# How an Antibody Fv Meets a BrnT Family Toxin

The surface covered by this binder is a mixed one. A greasy strand edge runs through its middle, acidic side chains flank it, and a helix near the end of the chain adds both small nonpolar residues and charged ones. The target is a BrnT family toxin from bacteria, and the binder is an antibody Fv made of two chains, VH and VL.

Target sequence: MKLVWDTQKRNKNLQKHGLAFEDADQVFMRPTLEFLDDRFEYGEDRWIAIGMLGVQCVALVYTEQGEALRVISMRKATKEEQNAYEKAVLF

Starting design: VH: EVKLEESGGGLVQPGGSMKLSCVASGITDGNILVSWVRQSPEKGLEWVAEIRYNTDNGATHYAASVKGRFTISRDDSKSSVYLQMNNLRPEDTGIYYCTTADYYLRASPYWGQGTSLTVSS VL: DIVLTQSPASLAVSLGQRATISCRASESIGKGYRNNMNWFQQRPGQPPKLLIYAVKRLASGVPARFSGSGSGTDFSLNIHPMEEDDTAMYFCQQPIGRPQTFGGGTKLEIK

The two are predicted to dock like this:
């Protein structure tokens, strides 16, 4: 899996959330719950993937860029997101 | 128990307007989408519009075929969602259903009985 | 738009046998192991009724003889054993694209 990102966004995300974009491929190695991000009209399809990084449930925002995934943000999942993940993936 | 009941359909001439209502009782929690889905013999089931419910932002989205002509709105004090339909075309003819879904799972377990709209000269 | 193509358009199945309905998407619905396909049953004069969500999860009150499977572009609804009450139209739906889209339907009846 090929990942790309903006270096400044990667550094801000790590500072804010403690999560490195380099670890995003580990999230995709396990089951994910995914849906389109409809918060804004972005001019491109942006996906939200709810999944696991180690024991942490995370929300990863990305877009497709050719054969690569461009990582936009990664944060801890909210309780509602974690509950939806458990319903969709574990049960 | 969630219950949805549509009203406001009928016969209208092309270019006319109609307002559909959906009374949604029993919605208590969660991130909920309320949607209008229509059904016709020619096009089958077709998603029309959605609105975020039980959230401050109230985001709306529309199918390309209705954008600019239809407006979805809500009135939380009446537990209601509306579809204002302007500049109606024969292609808008069908049964209009109100439905809910969980925002994350996008599963739609609750549907109303539907209300019929006929756009004809 | 993601086009969902159901096959067959019509299917007759003997009581107690297996009914299989296919839904093919014009492009992949999502990435990884996630699944983004719902299935509905519709009887004449009634609204659609949710059977399956997230490809394989049974909706509340739906009997275990219904099952769903698939990934990528190819999805299936399976009914085993077939019962008289299962005579209806069946629709697949992808709920995540913009716009969400439905299949054209499959009429299922007792042979």
């Amino acid at each position: 899996m090929k990942l790309v990102w903006d270096t400044q966004k990667r550094n801000k995300n790590l500072q804010k959330h403690g999560l490195a974009f380099e670890d995003a491929d580990q999230v995709f190695m396990r089951p994910t719950l995914e849906f389109l991000d409809d918060r804004f009209e972005y001019g491109e399809d942006r996906w939200i993937a709810i999944g696991m990084l180690g024991v942490q449930c995370v929300a990863l925002v990305y877009t497709e860029q050719g054969e690569a995934l461009r990582v936009i943000s990664m944060r801890k999942a909210t309780k509602e997101e974690q509950n939806a993940y458990e319903k969709a993936v574990l049960f | 128990e969630v219950k949805l009941e549509e009203s406001g359909g009928g016969l209208v001439q092309p270019g006319g307007s109609m307002k559909l209502s959906c009374v949604a009782s029993g919605i208590t929690d969660g991130n909920i989408l309320v949607s209008w889905v229509r059904q016709s013999p020619e096009k089958g089931l077709e998603w029309v519009a959605e609105i975020r419910y039980n959230t401050d932002n109230g985001a709306t989205h529309y199918a390309a075929s209705v954008k600019g002509r239809f407006t979805i709105s809500r009135d939380d004090s009446k537990s209601s969602v509306y579809l204002q339909m302007n500049n109606l075309r024969p292609e808008d003819t069908g049964i209009y259903y109100c439905t809910t879904a969980d925002y994350y799972l996008r599963a739609s377990p609750y549907w109303g009985q539907g209300t019929s709209l006929t756009v004809s000269s | 738009d993601i086009v969902l193509t159901q096959s067959p358009a019509s299917l007759a199945v003997s009581l107690g046998q297996r009914a299989t309905i296919s839904c093919r998407a014009s492009e992949s619905i999502g990435k990884g192991y996630r699944n983004n396909m719902n299935w509905f049953q519709q009887r004449p004069g009634q609204p659609p009724k949710l059977l399956i969500y997230a490809v394989k999860r049974l909706a509340s009150g739906v009997p275990a003889r219904f099952s769903g499977s698939g990934s990528g572009t190819d999805f299936s609804l399976n009914i085993h054993p077939m019962e008289e009450d299962d005579t209806a139209m069946y629709f697949c739906q992808q709920p995540i694209g913009r716009p969400q889209t439905f299949g054209g339907g499959t009429k299922l009846e007792i042979k």

Residues are numbered sequentially along each chain as shown. Every structure and every outcome below is a model's prediction; nothing here has been observed in an experiment.

On the target, L33, F35 and L36 supply the greasy strand surface, with E34 among them. D38 sits in the loop that follows, and E80, E81, A84, K87 and A88 line the helix. In the starting design, VH Y104 and L105, both in CDR-H3, cover the helix, and Y104 also reaches F35. VH R106 forms a salt bridge with D38, and VH N31 hydrogen-bonds to E80. From VL, R34 pairs with E34, I96 packs against F35 and W47, and R57 holds the backbone near the target's C-terminus.

## 1. VH Y104N/L105M

Q: Two neighbours in CDR-H3 change together: an aromatic tyrosine becomes a small polar asparagine, and leucine becomes the more flexible methionine. How does this variant compare with the starting design, which is the current lead?

A: Y104N/L105M brings a predicted loss, and the lead stays as it is. In the lead, Y104 packs against the target's F35, E80, E81 and A84, while L105 covers A84, K87 and A88. The model places neither new side chain reliably, so no replacement contacts can be read. Asparagine probably cannot fill the space of an aromatic ring, but the pair does not show how much each substitution costs.

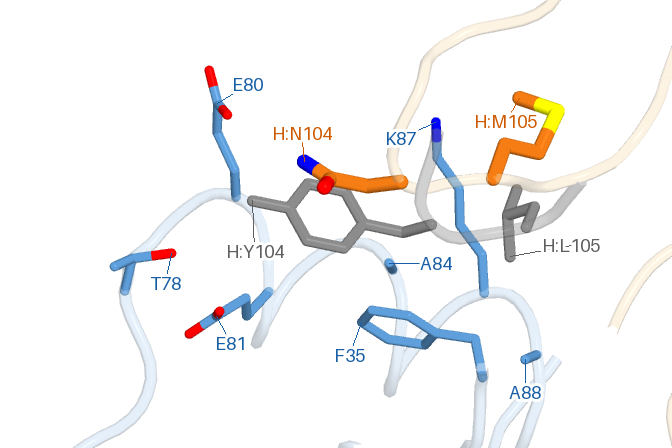
Close-up of VH Y104N/L105M laid onto the earlier design's pose, with the old side chains gray, the new ones orange and the target's F35, T78, E80, E81, A84, K87 and A88 blue. Each close-up shows one of several predicted models, with close polar atoms joined by dashes; only those that persist from model to model count as bonds in the text.

## 2. VH L105F/VL N36Q

Q: Leucine in CDR-H3 becomes the larger, aromatic phenylalanine, while in CDR-L1 an asparagine gains one carbon to become glutamine. What does the pair do?

A: L105F/N36Q is a predicted gain, and both substitutions carry forward into a new current lead. F105 now packs on the target's L33 and A88, where L105 had lain on A84, K87 and A88. Q36 makes slight contact with L33 and E34, where N36 had no steady partner. A nonpolar ring meeting L33 is a likely contributor, though this variant cannot divide the credit.

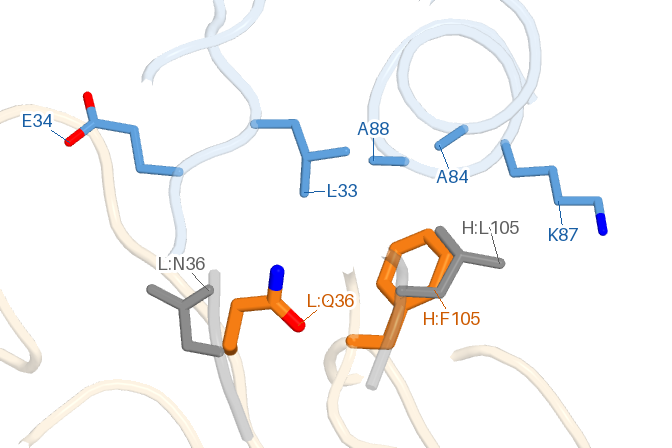
Close-up of VH L105F/VL N36Q, with the target's L33, E34, A84, K87 and A88 drawn.

## 3. VH Y104A

Q: The CDR-H3 tyrosine is cut back to alanine, with nothing else altered. How much does the current lead depend on that side chain?

A: Heavily, by this estimate: Y104A is predicted to be severely damaging, and it is not kept. Y104 packs on the target's F35, E80, E81 and A84, bridging strand and helix. Alanine has no confidently modelled placement, but it lacks the ring and the hydroxyl, so the loss of that broad contact is the likely reason.

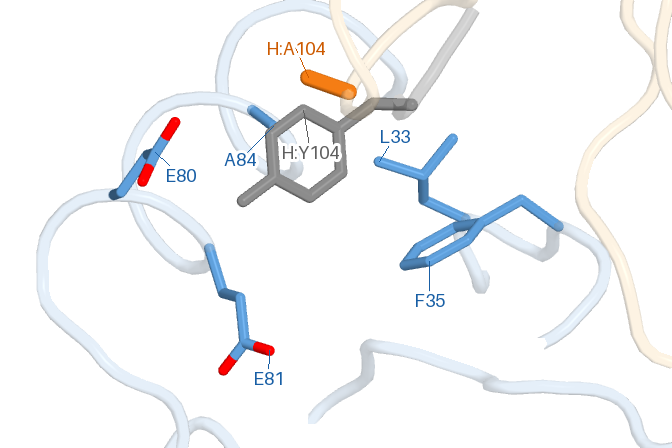
Close-up of VH Y104A laid onto the earlier design's pose, with the target's L33, F35, E80, E81 and A84 drawn.

## 4. VH G30F/VL R98S

Q: Glycine in CDR-H1 becomes bulky phenylalanine, and arginine in CDR-L3 becomes small, polar serine. Does the current lead accept both?

A: No; G30F/R98S gives a large predicted loss, and the lead is unchanged. G30 only grazes the target's E80, whereas R98 lies against L36. Neither F30 nor S98 is positioned with confidence. Serine is probably too small to replace the arginine's cover over L36, but the large residue added at position 30 may matter as much.

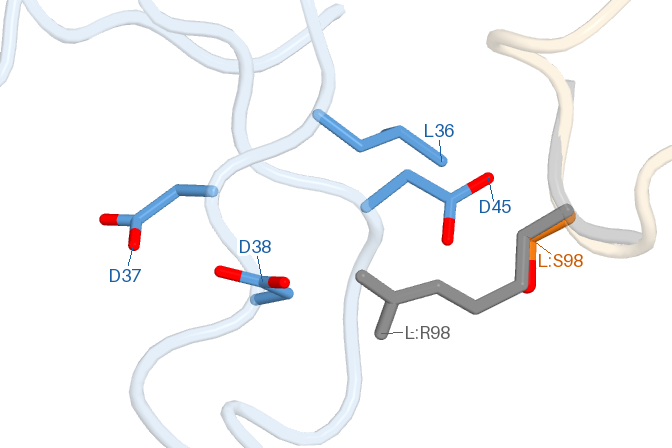
Close-up of VL R98S laid onto the earlier design's pose, with the target's L36, D37, D38 and D45 drawn.

## 5. VH Y103W

Q: In CDR-H3, one aromatic residue replaces another as tyrosine becomes the larger tryptophan. Is this a conservative exchange?

A: Not according to the model: Y103W is predicted to be highly damaging, and it is dropped. In the current lead, Y103 makes only light contact with the target's F35, so there is little old contact to lose. W103 has no dependable placement either. The contacts therefore do not explain the size of the drop; a poor fit for the extra bulk is one possibility.

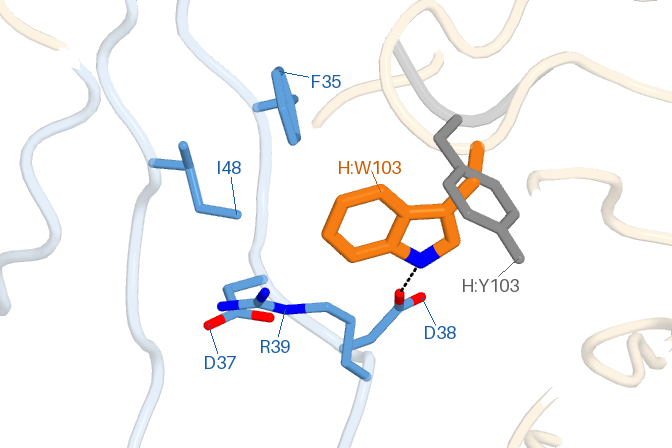
Close-up of VH Y103W, with the target's F35, D37, D38, R39 and I48 drawn.

## 6. VH R106L/VL R57Y

Q: Two arginines lose their charge, one in CDR-H3 becoming leucine and the other in CDR-L2 becoming tyrosine. What follows?

A: A large predicted loss follows R106L/R57Y, and both arginines remain in the lead. R106 forms a salt bridge with the target's D38. R57 hydrogen-bonds to the backbone of K87 and packs on K87 and F91. Neither replacement settles into a reliable position. Leucine cannot make a salt bridge, which probably hurts beside D38, but the share due to R57Y is unknown.

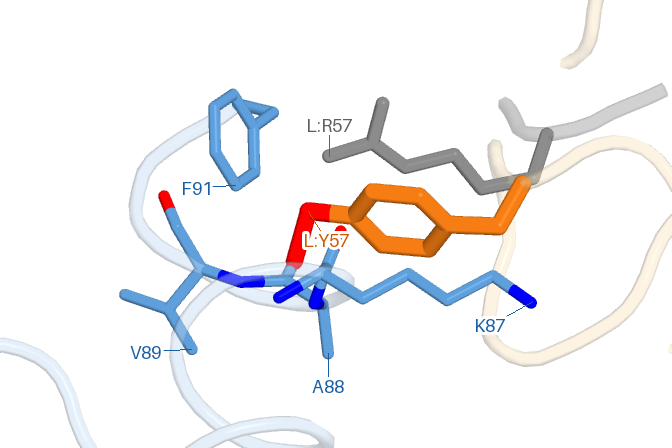
Close-up of VL R57Y, with the target's K87, A88, V89 and F91 drawn.

## 7. VH Y104D/VL R57M

Q: The CDR-H3 tyrosine becomes a negatively charged aspartate, and the CDR-L2 arginine becomes uncharged methionine. How does the variant fare?

A: Y104D/R57M is predicted to be far worse than the current lead, which stands. Y104 packs on the target's F35, E80, E81 and A84; R57 holds the K87 backbone and lies against K87 and F91. No trustworthy contacts are modelled for D104 or M57. An aspartate close to E80 and E81 would likely meet like charge, on top of losing the ring, though the paired design leaves the blame shared.

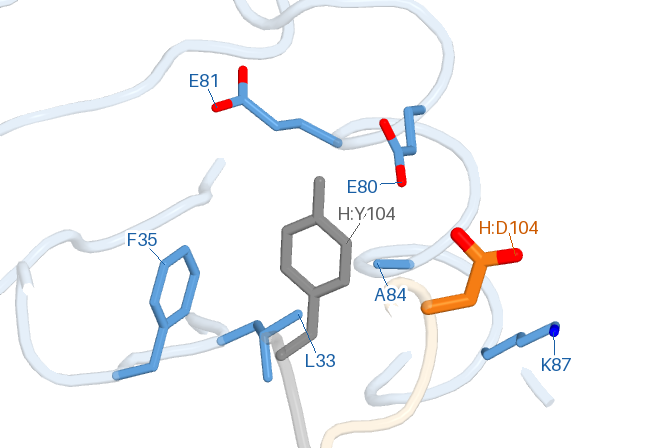
Close-up of VH Y104D laid onto the earlier design's pose, with the target's L33, F35, E80, E81, A84 and K87 drawn.

## 8. VH F105I

Q: The phenylalanine in CDR-H3 becomes isoleucine, which is still nonpolar but branched and not aromatic. Is greasiness alone enough here?

A: Apparently not, since F105I is a predicted loss and F105 stays. The phenylalanine packs on the target's L33 and A88, while I105 shifts to A84 and K87. Elsewhere, VH H61 loses its hydrogen bond to the D38 backbone and R106 its salt bridge with D38, although VL R57 gains one to the V89 backbone. Losing the aromatic contact with L33 may be part of the cause.

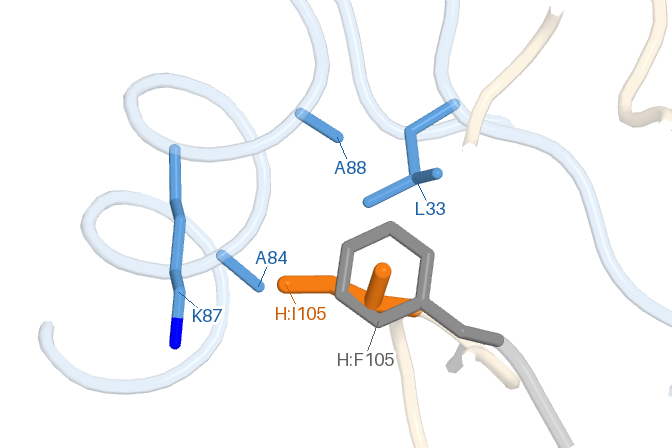
Close-up of VH F105I, with the target's L33, A84, K87 and A88 drawn.

## 9. VH F105L

Q: Position 105 returns to the leucine of the starting design, while VL Q36 stays in place. What does this single substitution isolate?

A: F105L is again a predicted loss, so the lead keeps its phenylalanine. L105 packs on the target's A84, K87 and A88 but gives up L33, and the same two D38 contacts, from VH H61 and R106, disappear. With Q36 held constant, the result suggests that F105 itself contributes to the current lead, plausibly through its larger aromatic surface.

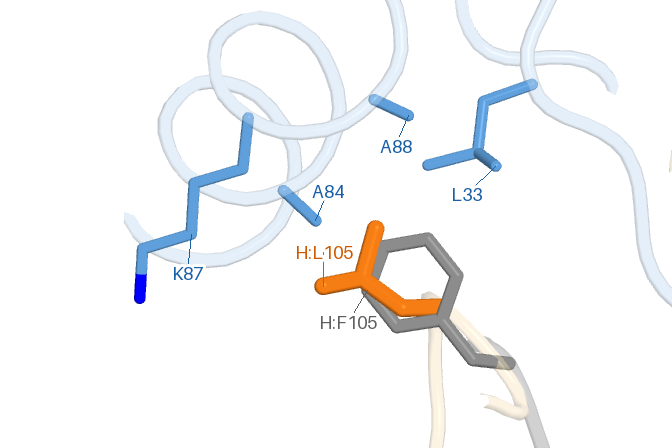
Close-up of VH F105L, with the target's L33, A84, K87 and A88 drawn.

## 10. VL Y33K

Q: In CDR-L1, an aromatic tyrosine becomes a long, positively charged lysine. Does the charge matter?

A: Hardly: Y33K is predicted to be tolerated, roughly level with the current lead, and it is not carried forward. Y33 only skims the target's F28, M29, R30 and T32, and K33 touches T32 and E34 just as lightly. With so little contact before or after, there is probably not much to win or lose.

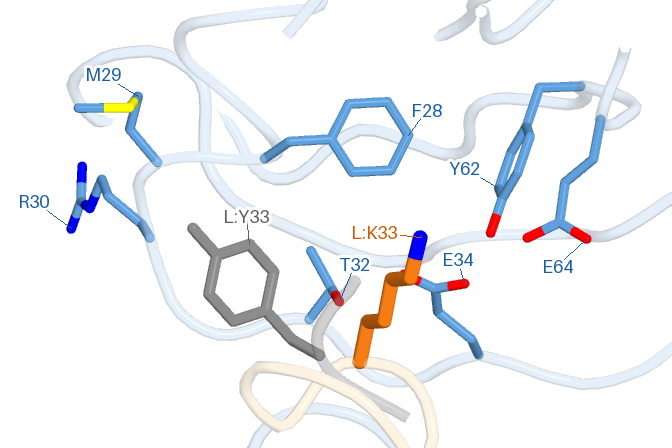
Close-up of VL Y33K, with the target's F28, M29, R30, T32, E34, Y62 and E64 drawn.

## 11. VL Y33G/R57K

Q: The same CDR-L1 tyrosine now loses its side chain altogether, while the CDR-L2 arginine becomes lysine and keeps its positive charge. What is the combined effect?

A: Y33G/R57K is predicted to be advantageous, and both substitutions enter the new current lead. Y33's faint side-chain contacts give way to a hydrogen bond between the backbones of G33 and the target's E34. K57 hydrogen-bonds to the backbone of F91, where R57 had held that of K87. Removing the bulky side chain may allow the closer backbone approach, but the two effects are not separated.

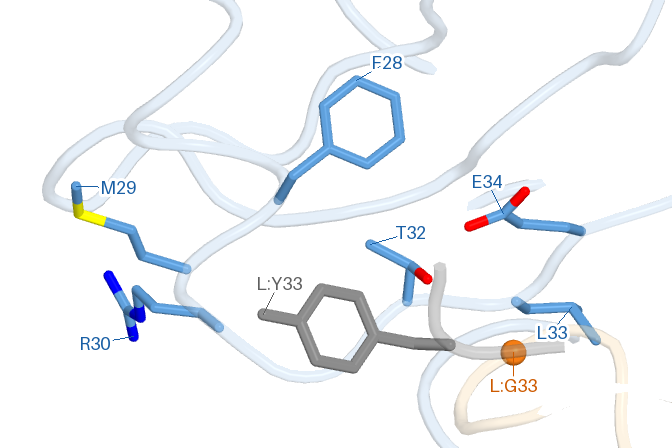
Close-up of VL Y33G, with the target's F28, M29, R30, T32, L33 and E34 drawn.

## 12. VH L33F/F105P

Q: In CDR-H1, the binder's own L33 becomes phenylalanine, while F105 in CDR-H3 becomes proline, a rigid residue with no aromatic ring. Can the loops absorb both?

A: The prediction says no: L33F/F105P is a large loss, and neither is kept. VH L33 touches the target's D38 only slightly, whereas F105 packs on the target's L33 and A88. Neither new residue is placed with any certainty. The missing ring at 105 is a reasonable suspect, but L33F could also contribute.

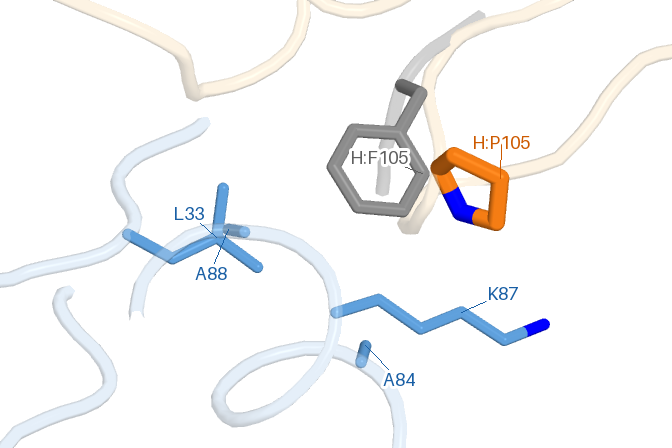
Close-up of VH F105P laid onto the earlier design's pose, with the target's L33, A84, K87 and A88 drawn.

## 13. VH Y103R/VL G97S

Q: Position 103 in CDR-H3 changes from tyrosine to positively charged arginine, and a CDR-L3 glycine becomes serine. How does this variant compare?

A: Y103R/G97S is a predicted gain, and both changes join the current lead. Y103 made only light contact with the target's F35; R103 packs on D38 and forms a salt bridge with it, despite lying near the like-charged R39. R106 gives up its own salt bridge with D38, and VH Y104 gains a hydrogen bond to E80. S97 touches L36 slightly. Opposite charge at D38 probably helps, though the serine's share is unresolved.

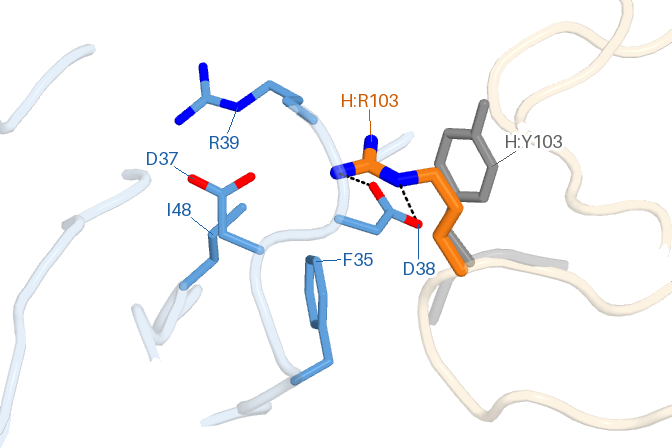
Close-up of VH Y103R, with the target's F35, D37, D38, R39 and I48 drawn.

## 14. VH N31T

Q: In CDR-H1, asparagine becomes threonine, which is also polar but carries a hydroxyl in place of the amide. Is one polar group as good as another?

A: Not here, as N31T gives a predicted loss and N31 remains. The asparagine hydrogen-bonds to the target's E80; T31 finds no steady partner, and Y104's hydrogen bond to E80 goes as well. At D38, the salt bridge passes from R103 back to R106. The weakened hold on E80 is the likeliest reason.

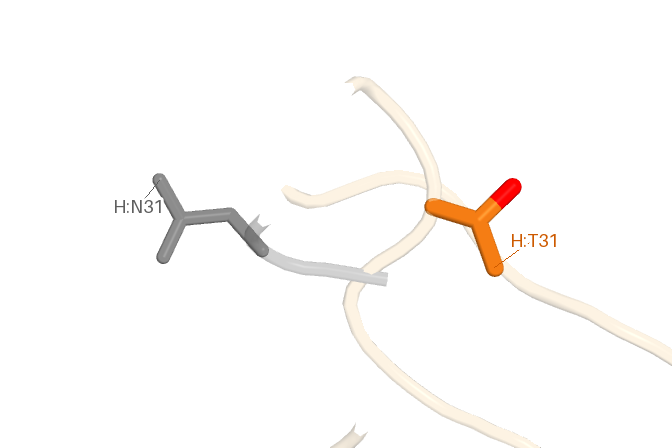
Close-up of VH N31T, the old binder laid onto the new pose, with no target residue close enough to be drawn.

## 15. VH A101E/VL Q100R

Q: One charge of each sign is added: glutamate for alanine in CDR-H3, and arginine for glutamine in CDR-L3. Do they help?

A: A101E/Q100R is predicted to be strongly damaging, so the lead holds. R100 does form a salt bridge with the target's D38, and R106 regains one, but R103 loses its own. N31's hydrogen bond to E80 and VH N57's to the R39 backbone also vanish. E101 touches nothing steadily. It seems that another positive charge at D38 does not make up for contacts lost elsewhere, and the two substitutions cannot be judged apart.

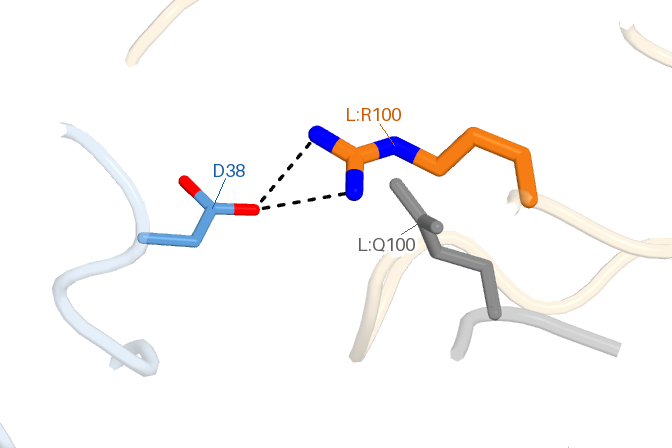
Close-up of VL Q100R, with the target's D38 drawn.

## 16. VL R98Y

Q: The CDR-L3 arginine becomes tyrosine, trading a positive charge for an aromatic ring. What does the current lead make of it?

A: R98Y is a predicted gain on its own, and it is carried forward. Both residues pack on the target's L36, but position 98 now also makes a hydrogen bond from its backbone to D45. VH R106 comes to pack on L36, and H61 hydrogen-bonds to the backbone of F40. An aromatic ring probably suits greasy L36 better than a charged side chain does.

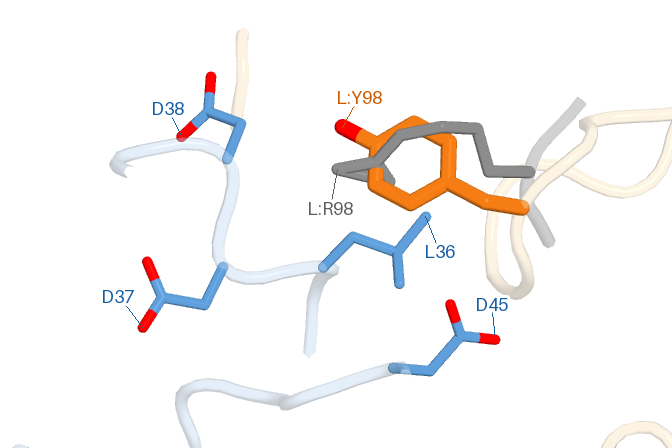
Close-up of VL R98Y, with the target's L36, D37, D38 and D45 drawn.

## The overall best

The last variant is the best design overall, with a large predicted gain over the starting one. It combines VH Y103R and L105F with VL Y33G, N36Q, R57K, G97S and R98Y.

Final design: VH: EVKLEESGGGLVQPGGSMKLSCVASGITDGNILVSWVRQSPEKGLEWVAEIRYNTDNGATHYAASVKGRFTISRDDSKSSVYLQMNNLRPEDTGIYYCTTADRYFRASPYWGQGTSLTVSS VL: DIVLTQSPASLAVSLGQRATISCRASESIGKGGRNQMNWFQQRPGQPPKLLIYAVKKLASGVPARFSGSGSGTDFSLNIHPMEEDDTAMYFCQQPISYPQTFGGGTKLEIK

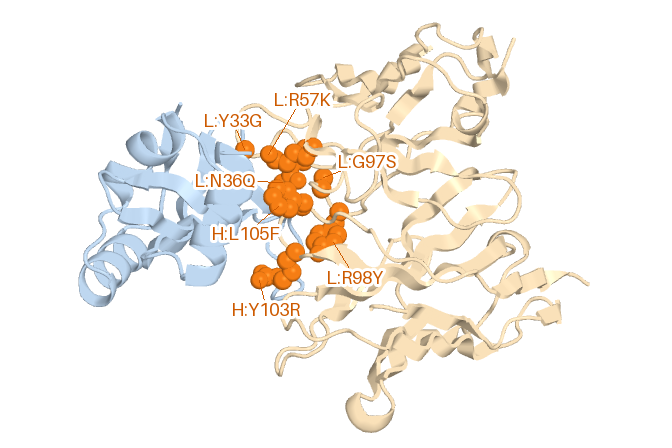
The whole final complex, with the target pale blue, the binder pale orange and the side chains that differ from the start shown as orange spheres.

## What this target wants from a binder

The predictions favor an aromatic core in CDR-H3. VH 104 should stay tyrosine: alanine alone is costly, and the variants with asparagine or aspartate there also lose. VH 105 favors phenylalanine, which reaches the target's L33; leucine and isoleucine each fall short alone, and proline appears only in a losing pair.

Around D38, positive charge is favored, but placement matters. Arginine at VH 103 arrives in a winning pair, while tryptophan there is damaging. Replacing R106 with leucine belongs to a losing pair, and an extra arginine at VL 100 does not rescue its variant. Near E80, VH 31 favors asparagine over threonine, and adding acid beside E80 and E81 looks unwise.

On the VL side, position 98 favors tyrosine against L36, with serine seen only in a losing pair. Position 57 seems to want a positively charged residue that can hold the backbone near F91, although every test there came with a partner. Position 33 tolerates lysine and accepts glycine within a winning pair, so a large side chain does not seem necessary. The separate worth of Q36 and S97 remains open.